Side-chain swaps in an antibody Fv against a CheY-like protein

The surface this antibody Fv covers is a patch of helices and loops, part polar and part hydrophobic, on a CheY-like chemotaxis protein from Leeuwenhoekiella. Every structure and every effect on binding described here is a computer prediction, not a measurement.

Target: MPETPTTLSVLAVDDNKLNLILLSQLLKLLGLSSDLAYSGAEAIEKAKFNDYQVIFMDIHMPEIDGFMATQEIRKYNQDVLIFALSADTTKPAIQKGLKSGMNAYLSKPITKDRLVAVLKEYLGDAIISLSA

Starting Fv: VH: EVQLVESGGGLIQPGGSLRLSCAASGFTSSFGSMSWVRQAPGKGLEWVSVILPGGDTYYADSVKGRFTISRDNSKNTLYLQMSSLRAEDTAVYYCARRLQIALAYWGQGTMVTVSS VL: DIQMTQSPFTLSASVGDRVTITCRASQSIDDFLNWYQQKPGKAPKLLIYATSNLHSGVPSRFSGSESGTDFTLTISSLQPEDFATYYCQQYYGNRFTFGQGTKVEIK

Modelled complex:
């Protein structure tokens, strides 16, 4: 894709369907859509076969958590942006996220303003202004 | 394998202009921020500029208004257009690419000398 | 801008010594600090990211820590290949700054 893609390829991962609905709706307000994954295993599989630019990765999931899923994805994709989502924002949790290969660690519940801020910081303004 | 290769350095008179290039290869995606970092002879590292995937740019105060960072993803190439060059701009210029949160990939550098 | 003050500027040490380098930020930068090693004529290499995480392939004798706005790089037992210049770098936001560097020399 070109330097500034016309669409951003996003994966949203959470075993809680209400969390995915909320995140999907916030993304829609920014003119973005996302694929969904309901487990760490599904996230790994989808990330392996699709060229996502951003993954929103819930941490606490049964069997394969967000840390383990991130480590698996990083085995073959060093460039995708992976943003953790968790209610646990203690310093040890954040450090574990960074060590596993995450780019940022975001608190739940995610807000529109926080979502805009992280996307601007890592991608720039043009990605958010996709109304054209 | 991952490579960053700078070119375009040389000797230039004060007030002159020069364009540096950085060819990137071996990355799985062109989707990443790219930076220029310079180092004057015998001195420390100085961050110069960054360009984000969405196109936003940031500059060190010492070069703002004189240097322009840009990229061409079709050629997988980063540029630094330098103008109104001064003696204090004399340095080795490195391009670097962020992996996760740190500058993990660096080129070999290209030397720019600004002298009368 | 966030200023990074590195000390000492020069450090003389022998093989086997414990070496400590300090970098002080002018304001809070949380854990957003990296350490780099540079040998003469070479590009810098990443050693430590986010204060304390070793980059792939970096020997375990390197470690990083923080206390408030003071960040420390430690080499537990200096090896001949560790004689180099070390830089800290903050990455808070999209404006990066480096410390002035610490040259580690043979005593």
């Amino acid at each position: 894709m070109p330097e500034t893609p016309t669409t951003l390829s996003v994966l949203a991962v959470d075993d809680n369907k209400l969390n995915l609905i909320l995140l999907s709706q916030l993304l829609k307000l920014l003119g973005l859509s996302s694929d969904l994954a309901y487990s760490g295993a599904e996230a790994i599989e989808k990330a392996k076969f699709n060229d996502y630019q951003v993954i929103f990765m819930d941490i606490h999931m049964p069997e394969i958590d967000g840390f383990m899923a991130t480590q698996e994805i990083r085995k073959y994709n060093q460039d995708v942006l992976i943003f953790a989502l968790s209610a646990d924002t203690t310093k040890p949790a954040i450090q574990k996220g960074l060590k596993s290969g995450m780019n940022a660690y975001l608190s739940k519940p995610i807000t529109k303003d926080r979502l805009v801020a992280v996307l601007k910081e890592y991608l720039g303004d043009a990605i958010i202004s996709l109304s054209a | 394998e991952v490579q960053l290769v700078e070119s375009g350095g040389g000797l230039i008179q004060p007030g002159g202009s020069l364009r540096l290039s950085c060819a990137a290869s071996g990355f799985t995606s062109s989707f990443g921020s790219m930076s220029w970092v310079r180092q004057a002879p015998g001195k420390g590292l100085e961050w110069v500029s960054v360009i984000l995937p969405g196109g936003d740019t940031y500059y060190a105060d010492s070069v703002k208004g004189r240097f322009t960072i840009s990229r061409d993803n079709s050629k997988n190439t980063l540029y630094l257009q330098m103008s109104s060059l001064r003696a204090e701009d004399t340095a080795v210029y490195y391009c670097a690419r962020r992996l996760q949160i740190a500058l993990a990939y660096w080129g070999q550098g290209t030397m720019v000398t600004v002298s009368s | 801008d966030i200023q990074m003050t590195q000390s000492p500027f020069t450090l003389s040490a022998s093989v086997g010594d414990r070496v400590t380098i300090t970098c002080r930020a002018s304001q809070s930068i949380d854990d957003f600090l990296n350490w780099y090693q540079q040998k003469p004529g070479k590009a810098p290499k990443l050693l430590i990211y986010a204060t304390s995480n070793l980059h792939s392939g970096v020997p375990s004798r390197f470690s990083g820590s923080e206390s408030g706005t003071d960040f420390t790089l430690t080499i537990s037992s200096l090896q001949p290949e560790d004689f180099a210049t070390y830089y800290c770098q903050q990455y808070y936001g999209n404006r990066f700054t480096f410390g002035q560097g610490t040259k580690v020399e043979i005593k």

Antibody residues are marked HC (heavy chain) or LC (light chain) and numbered sequentially along each chain. Residues without a prefix belong to the target. Each step builds on, and is compared with, the best design so far.

1. Lysine in place of HC Ser29, in CDR-H1, is expected to reduce affinity. The serine lies against Asp79 and hydrogen-bonds to it through its own backbone. A lysine might seem a natural partner for that acid, but the complex can no longer be placed reliably, perhaps because the spot suits a small residue. The starting design stays.

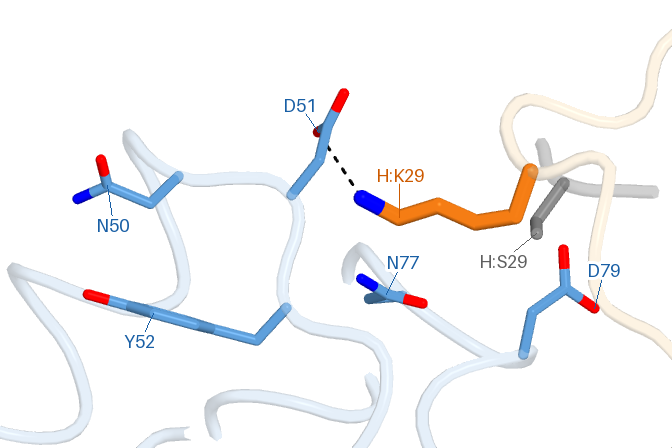
Lysine in place of HC Ser29 near Asn77 and Asp79, with the old side chain gray, the new one orange and target residues blue. In every panel, a dashed line is a polar contact in that particular model; the description keeps to bonds found in a majority of the models.

2. Leucine in place of HC Gly54, with tyrosine in place of LC Phe96, outperforms in silico. The CDR-H2 glycine offers only a backbone-to-backbone hydrogen bond with Leu123. Leucine keeps it and adds packing against Leu123, Ala126 and Ile127. LC position 96, in CDR-L3, makes no lasting target contact either way. Covering hydrophobic surface is the likelier explanation, though the swaps are not separated. Both carry forward.

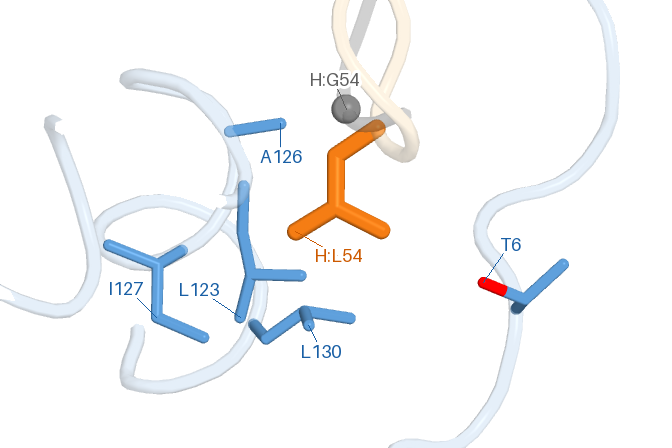
Leucine in place of HC Gly54, beside Leu123, Ala126 and Ile127.

3. With glycine in place of HC Leu54 and serine in place of LC Asn53, the Fv is predicted to bind far more weakly. Glycine gives up the leucine's packing, and serine may be too short for the hydrogen bond that the CDR-L2 asparagine makes to Gln95. No dependable pose emerges to apportion the loss, and both swaps are dropped.

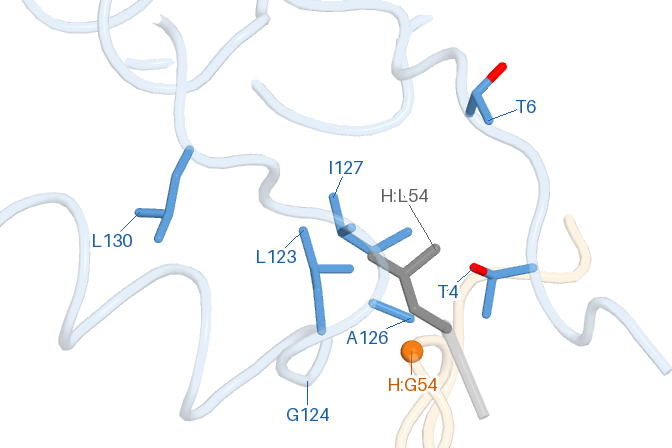
Glycine in place of HC Leu54, near Leu123, Ala126 and Ile127.

4. Asparagine in place of HC Asp56, in CDR-H2, underperforms in silico. The aspartate rests on Gly124 and Asp125 and hydrogen-bonds to the Asp125 backbone, despite their like charges. Asparagine keeps these contacts, removes the repulsion and adds another hydrogen bond to Asp125. The contacts therefore do not explain the result. HC Asp56 stays.

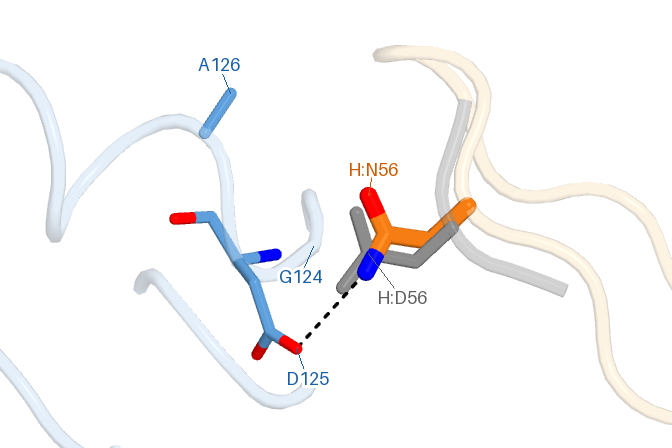
Asparagine in place of HC Asp56, alongside Gly124, Asp125 and Ala126.

5. Tyrosine in place of HC Ser29, together with asparagine in place of HC Gln100, is expected to reduce affinity sharply. The CDR-H3 glutamine sits against Gly101, hydrogen-bonds to the backbones of Leu98 and Met102, and bonds to Asn103 through its own backbone. A shorter amide may not reach, and tyrosine may crowd Asp79. The new pose is too uncertain to tell, and neither swap is kept.

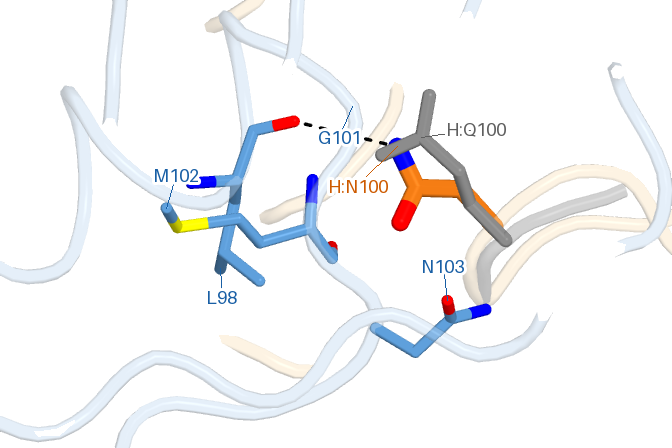
Asparagine in place of HC Gln100, with Leu98, Gly101, Met102 and Asn103.

6. Aspartate in place of LC Asn53 is predicted to bind much more weakly. The shape hardly changes, but an amide that hydrogen-bonds to Gln95 becomes a charged group, and the model finds no convincing arrangement. Holding a charge near Leu98 may cost more than nearby Lys99 repays. The asparagine remains.

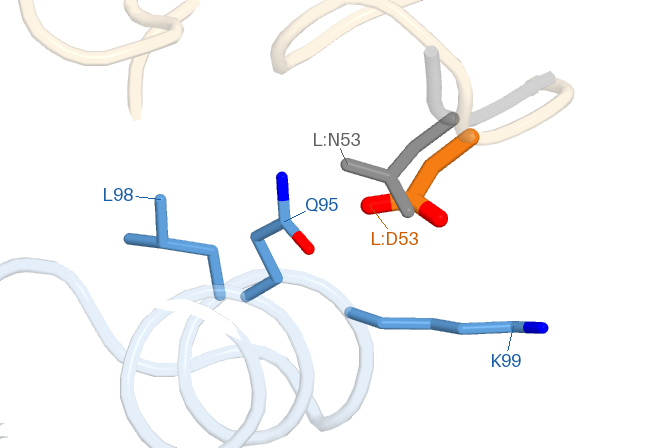
Aspartate in place of LC Asn53, near Gln95, Leu98 and Lys99.

7. Serine in place of HC Leu54, plus lysine in place of HC Arg98, underperforms by a wide margin in silico. Serine cannot match leucine's hydrophobic cover of Leu123, Ala126 and Ile127. Lysine keeps the charge of the CDR-H3 arginine, which leans on Tyr122, but lacks its flat guanidinium group. Either could matter, since the pose is unresolved. Both are discarded.

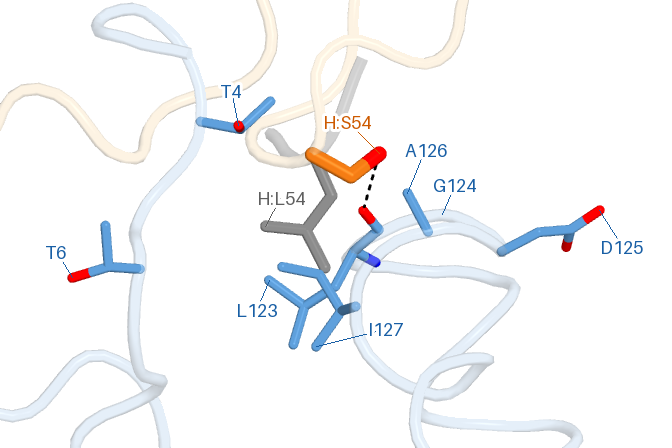
Serine in place of HC Leu54, close to Leu123, Ala126 and Ile127.

8. Arginine in place of LC Gly93, in CDR-L3, is expected to enhance affinity. The glycine makes no consistent contact, and the arginine only grazes Glu121. Elsewhere, LC Phe32 now packs against Leu98 and LC Tyr91 hydrogen-bonds to Glu121. The benefit may be indirect, through a better-seated light chain, with some help from charge attraction. The swap joins the best design so far.

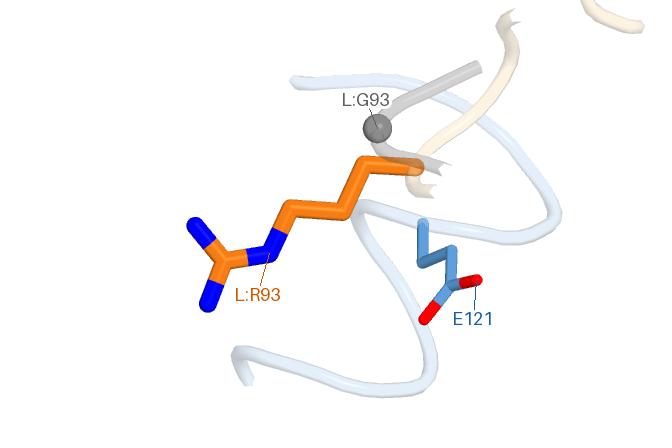
Arginine in place of LC Gly93, shown with Glu121.

9. With glutamate in place of HC Arg97, in CDR-H3, weaker binding is predicted. A salt bridge with Asp79 becomes two negative charges side by side, which plausibly accounts for the loss. HC Phe31 also slips off Leu8. The arginine is retained.

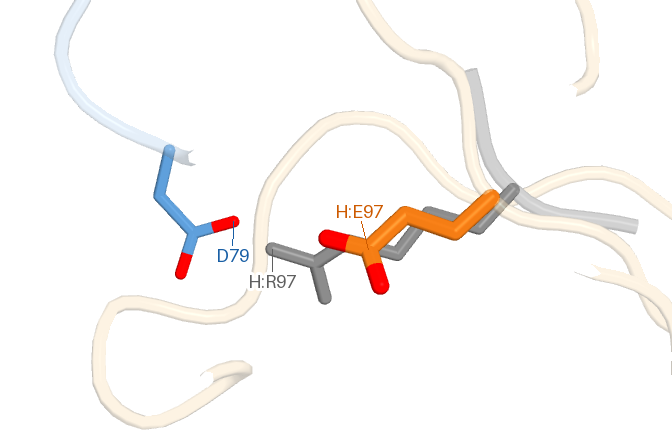
Glutamate in place of HC Arg97, next to Asp79.

10. Glutamate in place of LC Ala50 and lysine in place of LC Asn53 are together expected to reduce affinity greatly. Both original CDR-L2 residues hydrogen-bond to Gln95, the alanine through its backbone, and the asparagine now also touches Lys99. Two long, charged side chains may crowd this helix, and the lysine could repel Lys99, but there is no trustworthy pose to check. Neither carries forward.

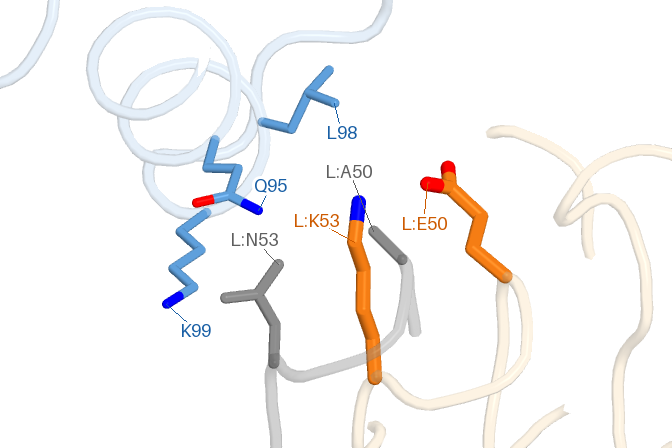
Lysine in place of LC Asn53 and glutamate in place of LC Ala50, by Gln95, Leu98 and Lys99.

11. Glutamate in place of HC Asp56, with isoleucine in place of LC Asn53, is predicted to bind more tightly. The longer acid hydrogen-bonds to the backbones of both Asp125 and Ala126, and the close approach of like charges disappears. Isoleucine trades the Gln95 hydrogen bond for packing across Gln95, Leu98 and Lys99, suggesting this helix face welcomes a nonpolar partner. Meanwhile HC Phe31 shifts from Leu8 to Asp79 and Leu81, HC Leu54 reaches Leu8, and HC Thr28 loses its bonds to Asp79. Both swaps are kept, with the credit undivided.

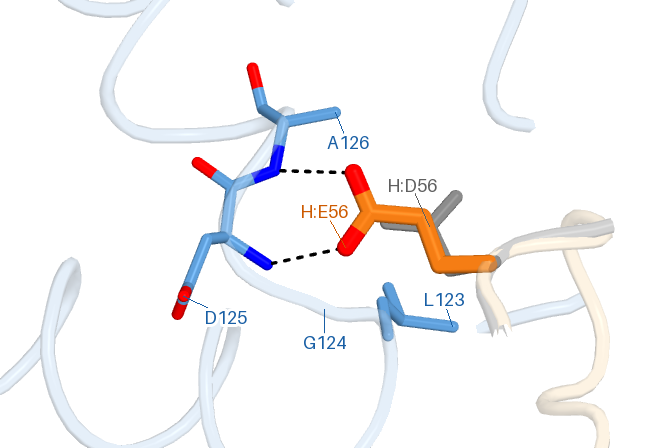
Glutamate in place of HC Asp56 beside Gly124, Asp125 and Ala126, with the old binder laid onto the new pose.

12. Aspartate in place of LC Ile53 underperforms heavily in silico. Only the Lys99 contact survives at this position, and HC Ser29, HC Phe31 and HC Leu54 lose packing too. As in step 6, an acid seems a poor match for the surface around Leu98. Isoleucine stays.

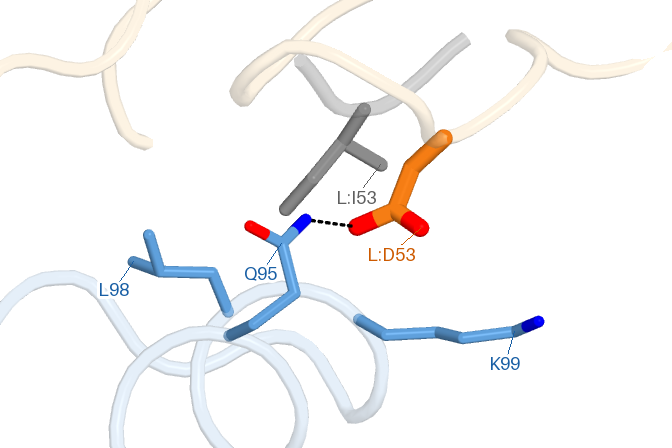
Aspartate in place of LC Ile53, facing Gln95, Leu98 and Lys99.

13. For glutamate in place of HC Arg97 combined with tryptophan in place of LC Ile53, the prediction is far weaker binding. The glutamate again removes the Asp79 salt bridge, and tryptophan may be too bulky for isoleucine's spot on the helix. The pose is unreliable and tryptophan is not tried alone, so its share is unclear. Both are dropped.

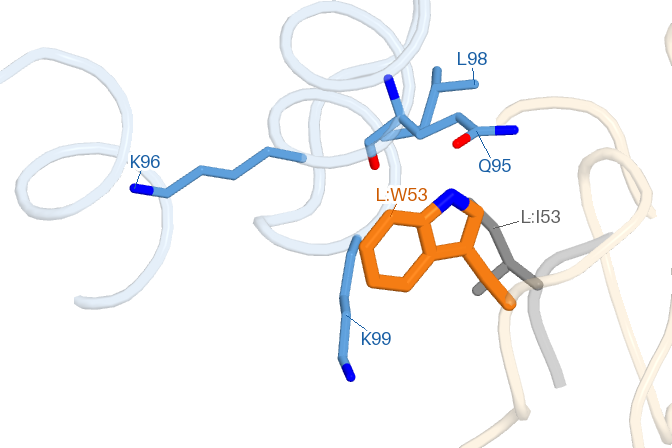
Tryptophan in place of LC Ile53, near Gln95, Leu98 and Lys99.

14. Isoleucine in place of LC Tyr49, a framework residue, is expected to reduce affinity substantially. The tyrosine only brushes Leu98 and Lys99, and isoleucine makes no regular contact. LC Asp31 gains a salt bridge with Lys91, but HC Phe31, HC Leu54 and HC Glu56 each lose a contact. The ring may help position the surrounding loops, as its direct contacts seem too slight to explain the drop. It stays.

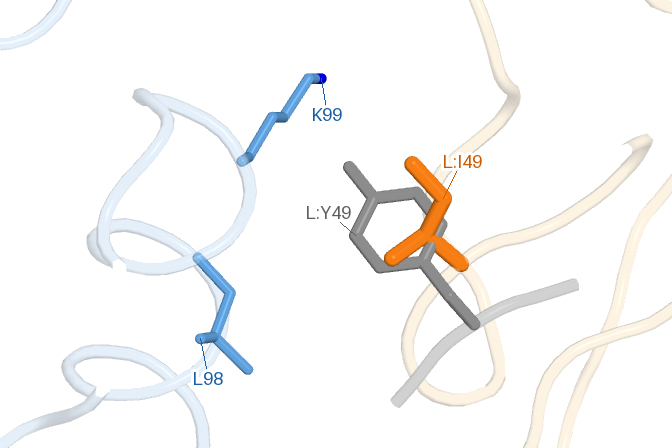
Isoleucine in place of LC Tyr49, with Leu98 and Lys99.

15. Aspartate in place of HC Glu56, with lysine in place of HC Tyr58, leaves predicted affinity about unchanged. Aspartate loses Ala126 and again sits close to the charge of Asp125, while the CDR-H2 lysine forfeits tyrosine's hydrogen bond to the Asp125 backbone. Renewed bonds from HC Thr28 to Asp79 and from HC Leu54 to Leu123 may compensate. The tie hints that LC Ile53 matters more than HC Glu56 in step 11, though the lysine clouds the comparison. Neither swap is adopted.

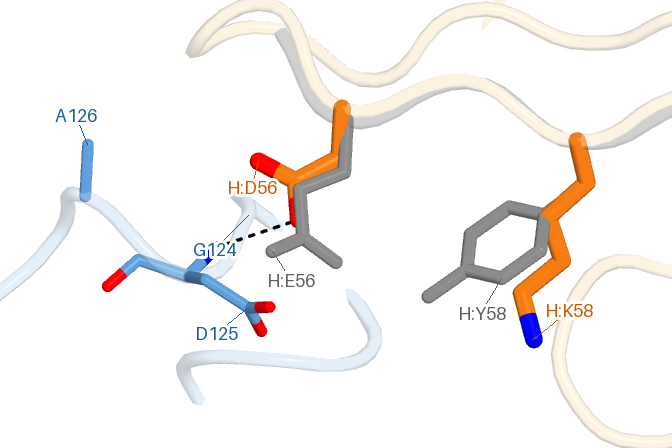
Aspartate in place of HC Glu56 and lysine in place of HC Tyr58 near Gly124, Asp125 and Ala126, with the old binder laid onto the new pose.

The best design overall comes from step 11 and carries HC Leu54, HC Glu56, LC Ile53, LC Arg93 and LC Tyr96. It is predicted to bind far more tightly than the starting Fv, with a confidently modelled interface.

Final Fv: VH: EVQLVESGGGLIQPGGSLRLSCAASGFTSSFGSMSWVRQAPGKGLEWVSVILPLGETYYADSVKGRFTISRDNSKNTLYLQMSSLRAEDTAVYYCARRLQIALAYWGQGTMVTVSS VL: DIQMTQSPFTLSASVGDRVTITCRASQSIDDFLNWYQQKPGKAPKLLIYATSILHSGVPSRFSGSESGTDFTLTISSLQPEDFATYYCQQYYRNRYTFGQGTKVEIK

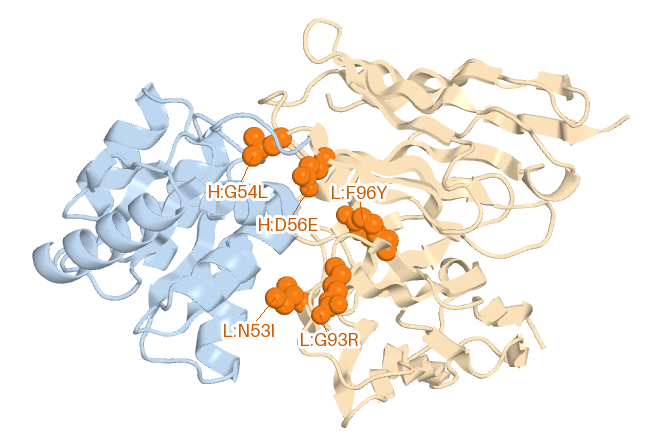
The whole final complex, with the target pale blue, the binder pale orange and side chains that differ from the start as orange spheres.

So what does this target want? The predictions favor medium-sized hydrophobic side chains at two spots: leucine at HC position 54, over Leu8 and Leu123, and isoleucine at LC position 53, along Gln95, Leu98 and Lys99. Both arrive in paired swaps, so their individual contributions are inferred. Polar contacts appear to anchor the rest, with HC Arg97 pairing with Asp79, HC Gln100 reaching the backbone of Leu98 and Met102, and an acid at HC position 56 meeting the Asp125 backbone. The predictions also favor a small residue at HC position 29, arginine at LC position 93 and the framework ring of LC Tyr49. They argue against an acid at LC position 53 or HC position 97, asparagine at HC position 56, and assuming that an opposite charge nearby is enough to justify a swap.